An isoleucine, set in a cysteine-bearing loop beside a short helix, distinguished this site on the target, a 2Fe-2S ferredoxin-type domain-containing protein from an Acidobacteriota bacterium.

Target sequence: MHRDVNAVSNLVTFTPLGRTASAHPNETLLDVARRANAPLGASCGGVGICARCRVRVVSGSENLSPPTSIESRIGAARGFAADERMACQAVVRGDCAITTTYW

Starting minibinder, 92 residues: SGSSSDKAERAMLRKILKAALTAIEDGEDLDETAENAYQVTLAEGMKNPVKNLDKAVAAVRASGEYQKFSPEEQRRFENFARKLRRLLEAAS

Structure prediction before any mutation:
């Protein structure tokens, strides 16, 4: 097993699916989910309009970029809980684990 | 600001409209999508969103992607655009 501390290895875990993938620089949770084949609803390609990329952060919320203004407005309008993010708006900056209501 | 702001606003609105086309193609319900699109325009601080929406809609109607849609799919797009336009007008 090889871990290179100079490589970006920001591991995203998709529970309970048992899948993981490392985020590349500037990738969002949505980008990583698609590479990991984690089935995440999102037809909007990251524009923010579908809000189907709604995820719950199980751990590592401090390792995600702060909510964007788009995310804050839509989260308020759609009743997001405090631990919920829009995957298309959250840039991965370290290890985290996420889930959805439908996994 | 100014005309460069209009170009940026039209580009973002074109992305929003294209995302709506994709949602229609996937068979998704658009009721909340127009409301979310409105919130995106607010977050972006758009200055001329109704004018720029009208121009972006015209460009999408001329696109091959739109023209290959069934009449029902086109109707769903038009309903989405109309609802978004109403939300933007009410806010102005």
């Amino acid at each position: 097993m090889h871990r290179d501390v100079n490589a970006v290895s920001n591991l995203v875990t998709f529970t309970p699916l048992g899948r993981t993938a490392s985020a590349h620089p500037n990738e969002t949770l949505l980008d990583v989910a698609r590479r990991a084949n984690a089935p995440l609803g999102a037809s909007c390609g990251g524009v923010g309009i579908c809000a189907r990329c709604r995820v719950r952060v199980v751990s590592g919320s401090e390792n995600l970029s702060p909510p964007t203004s788009i995310e804050s407005r839509i989260g308020a309008a759609r009743g997001f809980a405090a631990d919920e993010r829009m995957a298309c708006q959250a840039v991965v900056r370290g290890d985290c684990a996420i889930t959805t209501t439908y996994w | 600001s100014g005309s460069s702001s209009d170009k940026a606003e039209r580009a973002m609105l074109r992305k929003i409209l294209k995302a709506a086309l994709t949602a229609i193609e996937d068979g998704e319900d658009l009721d909340e999508t127009a409301e979310n699109a409105y919130q995106v325009t607010l977050a972006e601080g758009m200055k001329n969103p109704v004018k720029n929406l009208d121009k972006a809609v015209a460009a999408v109607r001329a696109s091959g992607e739109y023209q290959k849609f069934s009449p029902e799919e086109q109707r769903r797009f038009e309903n989405f655009a109309r609802k978004l336009r109403r939300l933007l007008e009410a806010a102005s």

That residue, target Ile49, lay against Ile16 and Ala19 of the binder's first helix and Thr33, Asn36 and Ala37 of its second. Nearby, the target offered hydrophobic Ile70 and Ile74 and positively charged Arg52, Arg73 and Arg78. Each variant was made from the running best, initially the starting design. All structures and outcomes described here are model predictions, untested by experiment.

## Variant 1: A23M and Q39E

A23M and Q39E were predicted to render the binder more potent. In the first helix, Met23 reached target Ser43, Ile49 and Cys50, where alanine had only grazed Ser43. In the second, Glu39 replaced a hydrogen bond to target Arg73 with a salt bridge. Either packing or charge pairing could have helped, and both edits were carried forward.

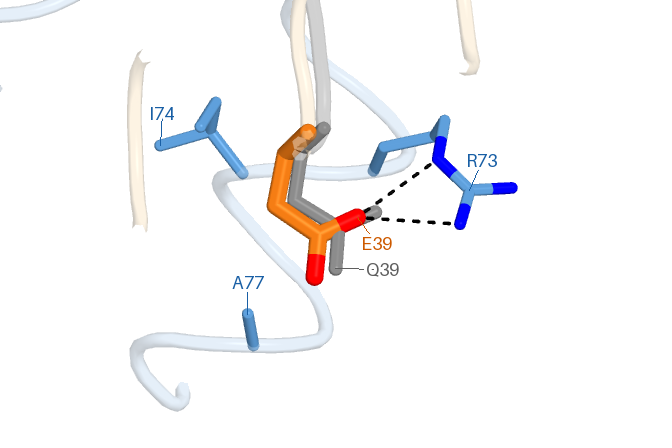
Q39E beside target Arg73, Ile74 and Ala77, with the old side chain gray, the new orange and target residues blue. Here and below, any dashes link polar atoms that lie close in one sampled model; only those that persist from model to model count as bonds in the text.

## Variant 2: E35L and A43L

Modelled engagement by the E35L and A43L variant waned sharply, and it was discarded. In the running best, second-helix Glu35 had no stable partner, while Ala43 rested against target Ser69 and Ile70. Leucine may have crowded that spot, but the variant could not be placed reliably and the edits were not separated.

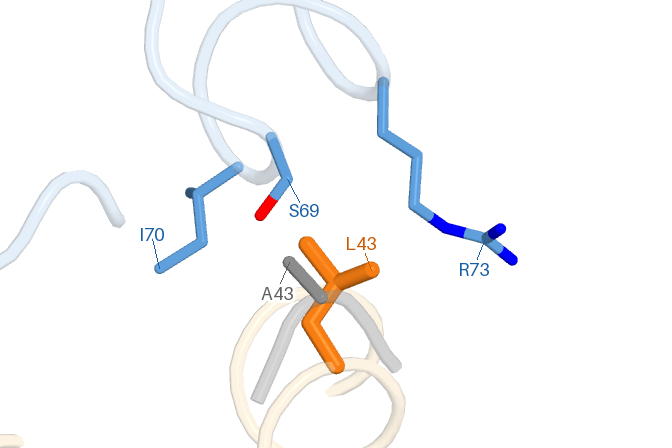
A43L beside target Ser69, Ile70 and Arg73.

## Variant 3: A19Y

With A19Y installed, the design was expected to be a far inferior binder, and alanine stayed. Tyrosine in the first helix kept contact with target Cys44 and Val47 but exchanged Ile49 for Gly45, while binder Met23 lost target Ser43. The ring was probably too bulky to sit so near the loop.

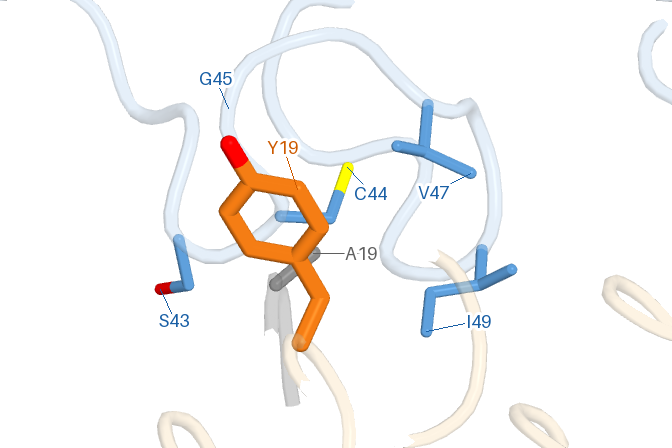
A19Y beside target Ser43, Cys44, Gly45, Val47 and Ile49.

## Variant 4: Y38L

Y38L left predicted potency about equal to that of the running best and was not retained. Neither side chain at this second-helix position made lasting contact with the target, which plausibly explained the tolerance.

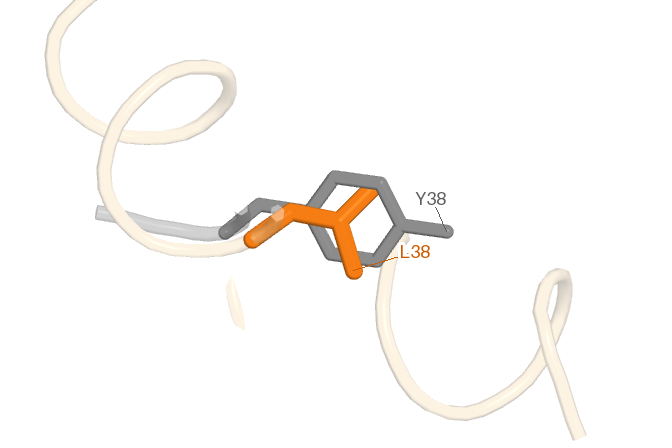
Y38L, with no target residue near enough to draw.

## Variant 5: F69L

Computed engagement by the F69L variant persisted essentially unchanged. This binder loop position lay off the interface with either hydrophobic residue, and phenylalanine was kept.

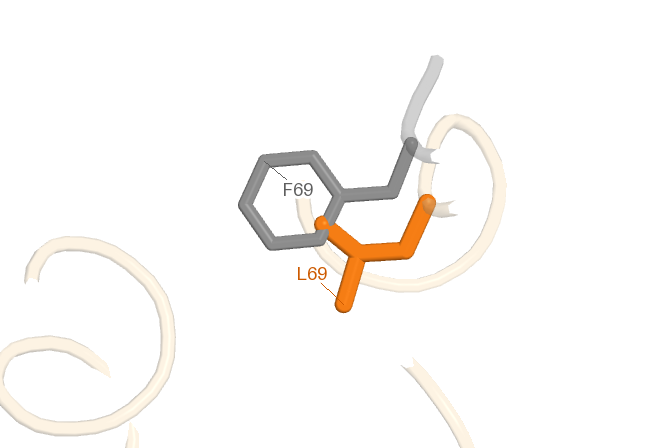
F69L, with no target residue near enough to draw.

## Variant 6: V40H

With V40H installed, the design was predicted to be a far superior binder and became the running best. Valine in the second helix had touched only target Ile70. Histidine also met Gly48 and Ile49 and hydrogen-bonded to the Gly48 backbone, so its ring may have filled space between the target's loop and helix. Binder Glu35 also formed a salt bridge with target Arg78.

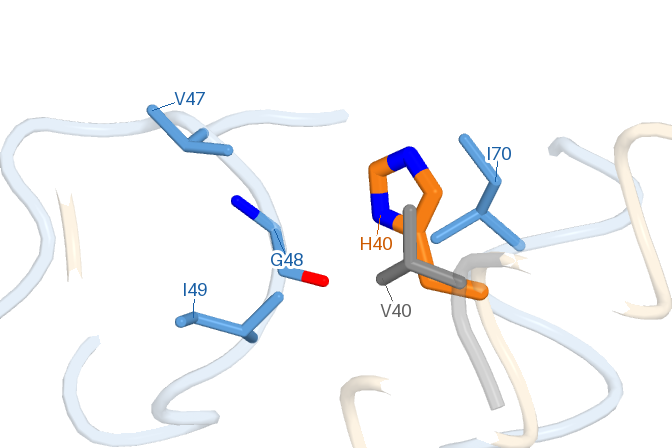
V40H beside target Val47, Gly48, Ile49 and Ile70.

## Variant 7: H40Y

H40Y left the binder about equally potent in the model, and histidine stayed. Tyrosine still lay against target Ile49 and Ile70 but lost Gly48, hydrogen bond included. A ring spanning loop and helix therefore seemed to matter more than that bond.

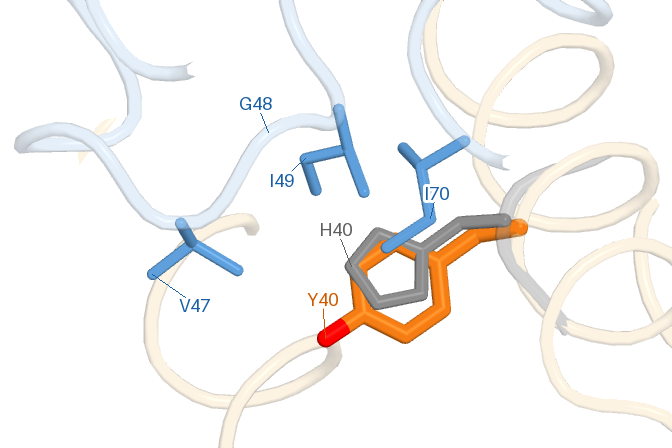
H40Y beside target Val47, Gly48, Ile49 and Ile70.

## Variant 8: E32Q and H40R

Predicted engagement by the E32Q and H40R variant fell steeply, no dependable complex emerged, and neither edit was kept. Glutamine removed the charge with which binder loop residue Glu32 had paired with target Arg78. Arginine replaced the ring of binder His40 with a long cation, perhaps unwelcome at an arginine-rich site. Their separate effects remained unknown.

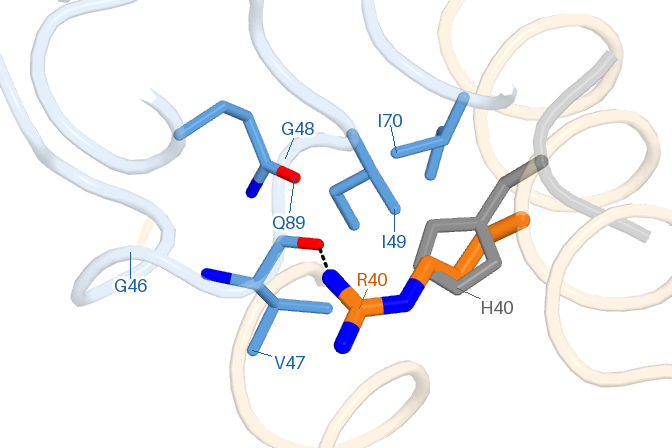
H40R beside target Gly46, Val47, Gly48, Ile49, Ile70 and Gln89.

## Variant 9: M23N

With M23N installed, the design was expected to be an inferior binder and was set aside. Methionine had covered target Ser43, Cys44 and Cys50; asparagine kept Ser43 and hydrogen-bonded to the Cys44 backbone. That bond may not have repaid the cost of stripping water from a polar amide.

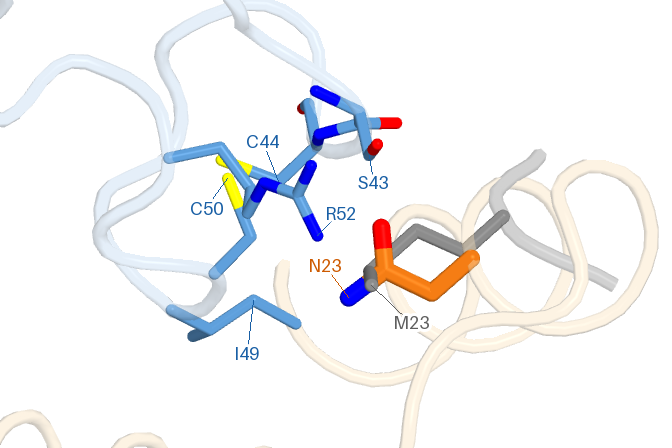
M23N beside target Ser43, Cys44, Ile49, Cys50 and Arg52.

## Variant 10: A19F, A20F and N36W

A19F, A20F and N36W were predicted to render the binder far less potent, and all were dropped. The original residues bordered target Ile49, Ala20 only marginally, and binder Asn36 had hydrogen-bonded to both the Ile49 backbone and target Arg78. The aromatics probably overfilled this region, although no credible arrangement was found to show how.

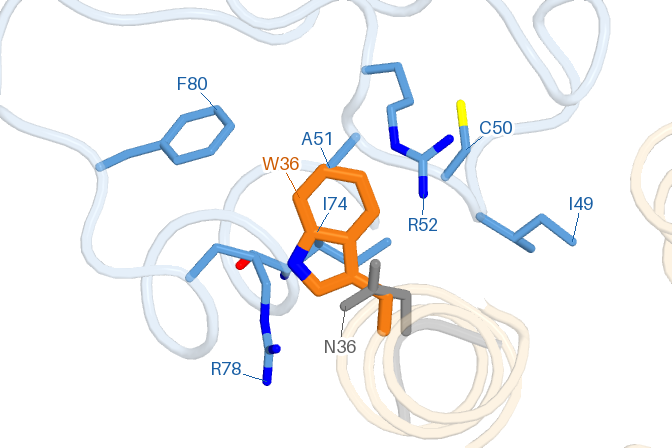
N36W, laid onto the earlier design's pose, beside target Ile49, Cys50, Ala51, Arg52, Ile74, Arg78 and Phe80.

## Variant 11: N36I

Modelled engagement by the N36I variant waned greatly, and asparagine stayed. The binder's placement became uncertain. Isoleucine's branched, nonpolar side chain cannot hydrogen-bond to the target's Ile49 backbone or Arg78, which suggested that this position needed polarity despite its hydrophobic neighbours.

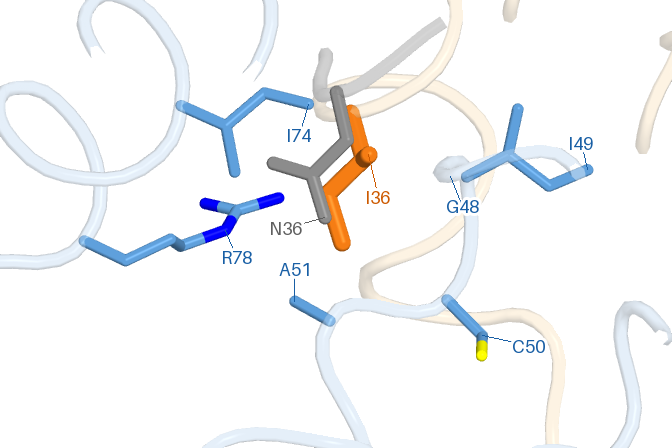
N36I beside target Gly48, Ile49, Cys50, Ala51, Ile74 and Arg78.

## Variant 12: M23A

With M23A installed, the design was computed to be a roughly equivalent binder, and methionine remained. Alanine gave up target Cys44 and Cys50 but made a backbone-to-backbone hydrogen bond with Ser43. Binder Asp26 also engaged target Ser43, and binder Glu28 settled against target Arg52, possibly compensating. Methionine's bulk thus appeared dispensable in this background.

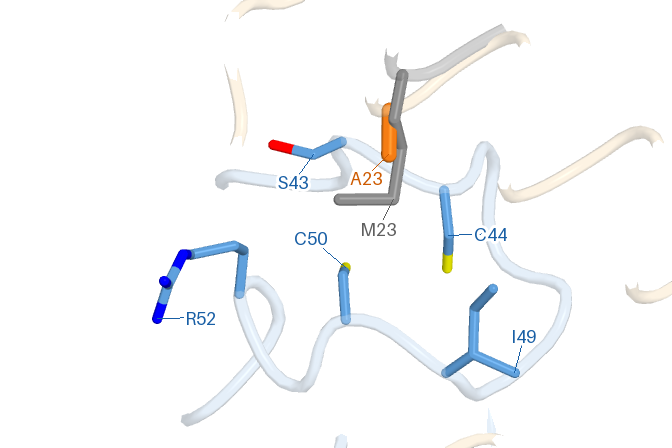
M23A beside target Ser43, Cys44, Ile49, Cys50 and Arg52.

## Variant 13: N36Q

N36Q rendered the binder far less potent in the model and was rejected. The longer amide kept the hydrogen bond to the target's Ile49 backbone and added one to that of Cys50, but lost the bond to Arg78. Binder Glu35 lost its salt bridge to that arginine too. The extra methylene presumably moved the amide out of its bridging position.

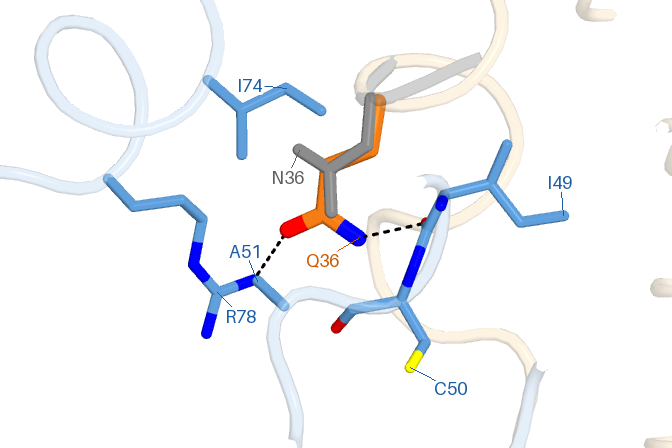
N36Q beside target Ile49, Cys50, Ala51, Ile74 and Arg78.

## Variant 14: K15L, E32Y and F69M

Predicted engagement by the K15L, E32Y and F69M variant intensified, and it became the running best. First-helix Leu15, like lysine, only brushed target Val47, and binder Met69 stayed off the interface. Binder Tyr32 lay against target Arg78 without glutamate's salt bridge. Aromatic rings can pair well with arginine, but the contacts did not clearly explain the gain, and no single edit could be credited.

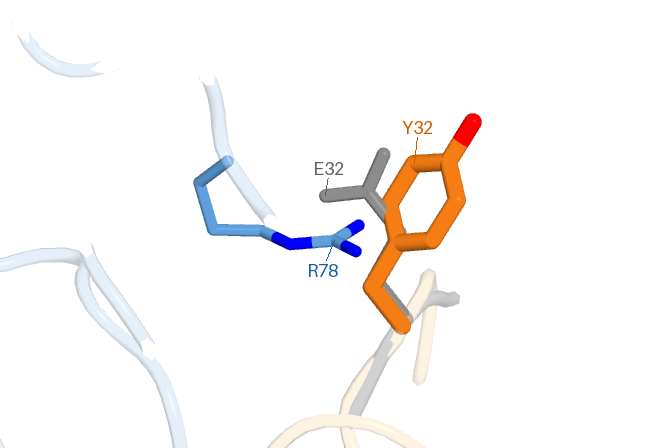
E32Y beside target Arg78.

## Variant 15: L15F and N36D

With L15F and N36D installed, the design was expected to be a much poorer binder and was abandoned. Phenylalanine gained fuller contact with target Val47. Aspartate formed a salt bridge with target Arg78 but, lacking a side-chain donor, lost the bond to the Ile49 backbone. That loss was a plausible cause, though L15F could not be excluded.

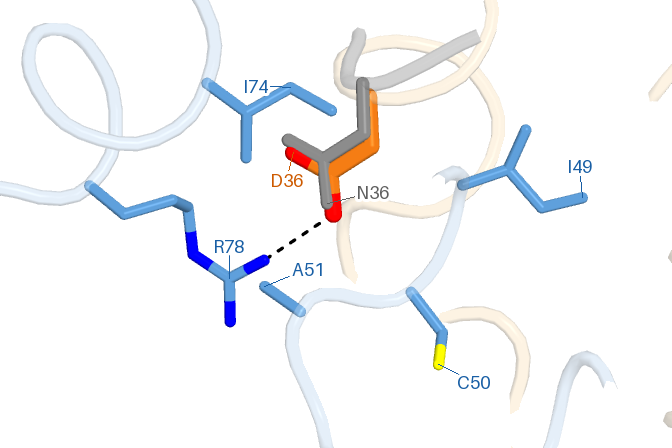
N36D beside target Ile49, Cys50, Ala51, Ile74 and Arg78.

## Variant 16: N36S

N36S was predicted to leave the binder far less potent and was not adopted. Serine still touched target Ile49 and Ile74 and hydrogen-bonded to Arg78, but the bond to the Ile49 backbone vanished. It was probably too short to hold both partners.

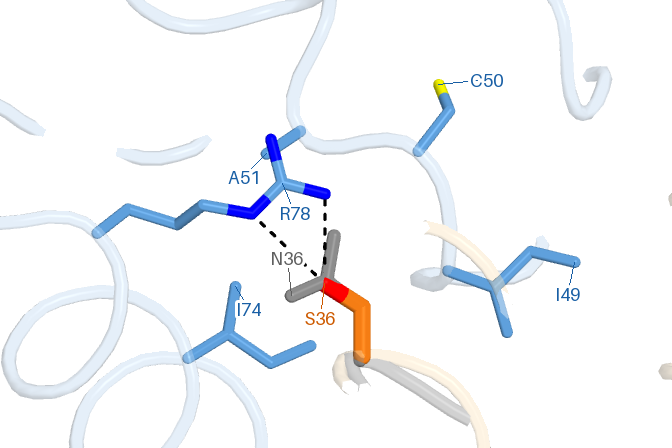
N36S beside target Ile49, Cys50, Ala51, Ile74 and Arg78.

## Variant 17: Y32F

Computed engagement by the Y32F variant held about steady, and tyrosine was retained. Both rings rested on target Arg78, suggesting that the hydroxyl contributed little.

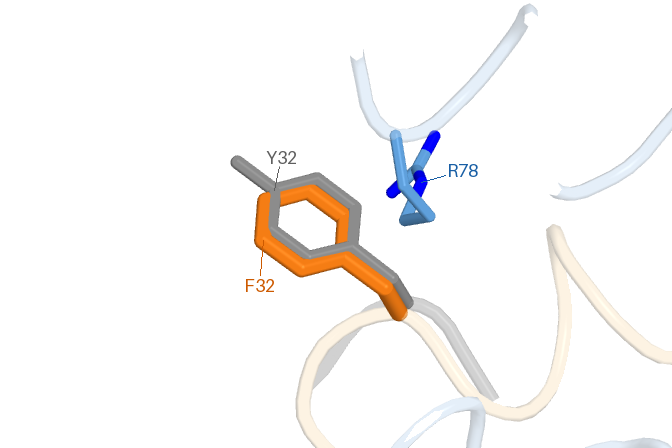
Y32F beside target Arg78.

## What the target favored

The overall best was variant 14, which carried K15L, A23M, E32Y, Q39E, V40H and F69M. It was predicted to bind far better than the starting design, through a confidently modelled interface.

Final sequence: SGSSSDKAERAMLRLILKAALTMIEDGEDLDYTAENAYEHTLAEGMKNPVKNLDKAVAAVRASGEYQKMSPEEQRRFENFARKLRRLLEAAS

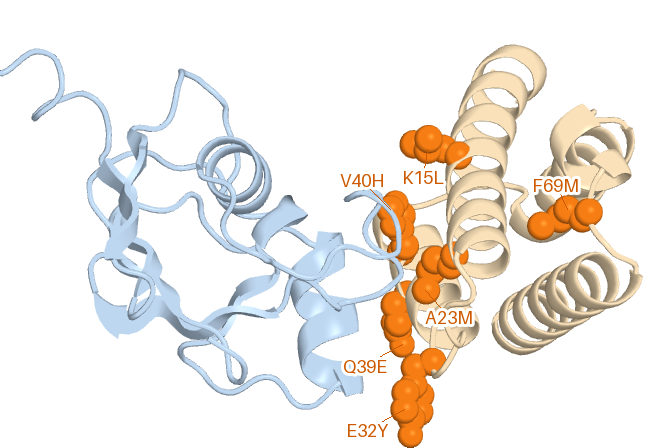
The final complex, with the target pale blue, the binder pale orange and side chains that differ from the start as orange spheres.

The predictions favored a close fit around target Ile49, supplied by binder Ile16, Ala19, Thr33, Asn36 and Ala37. Asn36 appeared the most exacting: of the residues tried there, only asparagine bonded to both the target's Ile49 backbone and Arg78. Binder position 40 favored a ring, histidine or tyrosine, reaching from the target's loop to Ile70. Position 19 preferred alanine to tyrosine, and position 23 accepted methionine or alanine more readily than asparagine.

At the rim, the favored design paired binder Glu28 and Asp29 with target Arg52, binder Glu39 with target Arg73, and an aromatic at binder position 32 with target Arg78, although the benefit of each was not isolated. Binder positions 38 and 69 tolerated leucine. The predictions argued against replacing Asn36 or adding bulk at position 19 and, less certainly because other edits accompanied them, against large residues at positions 20 and 43 or arginine at 40.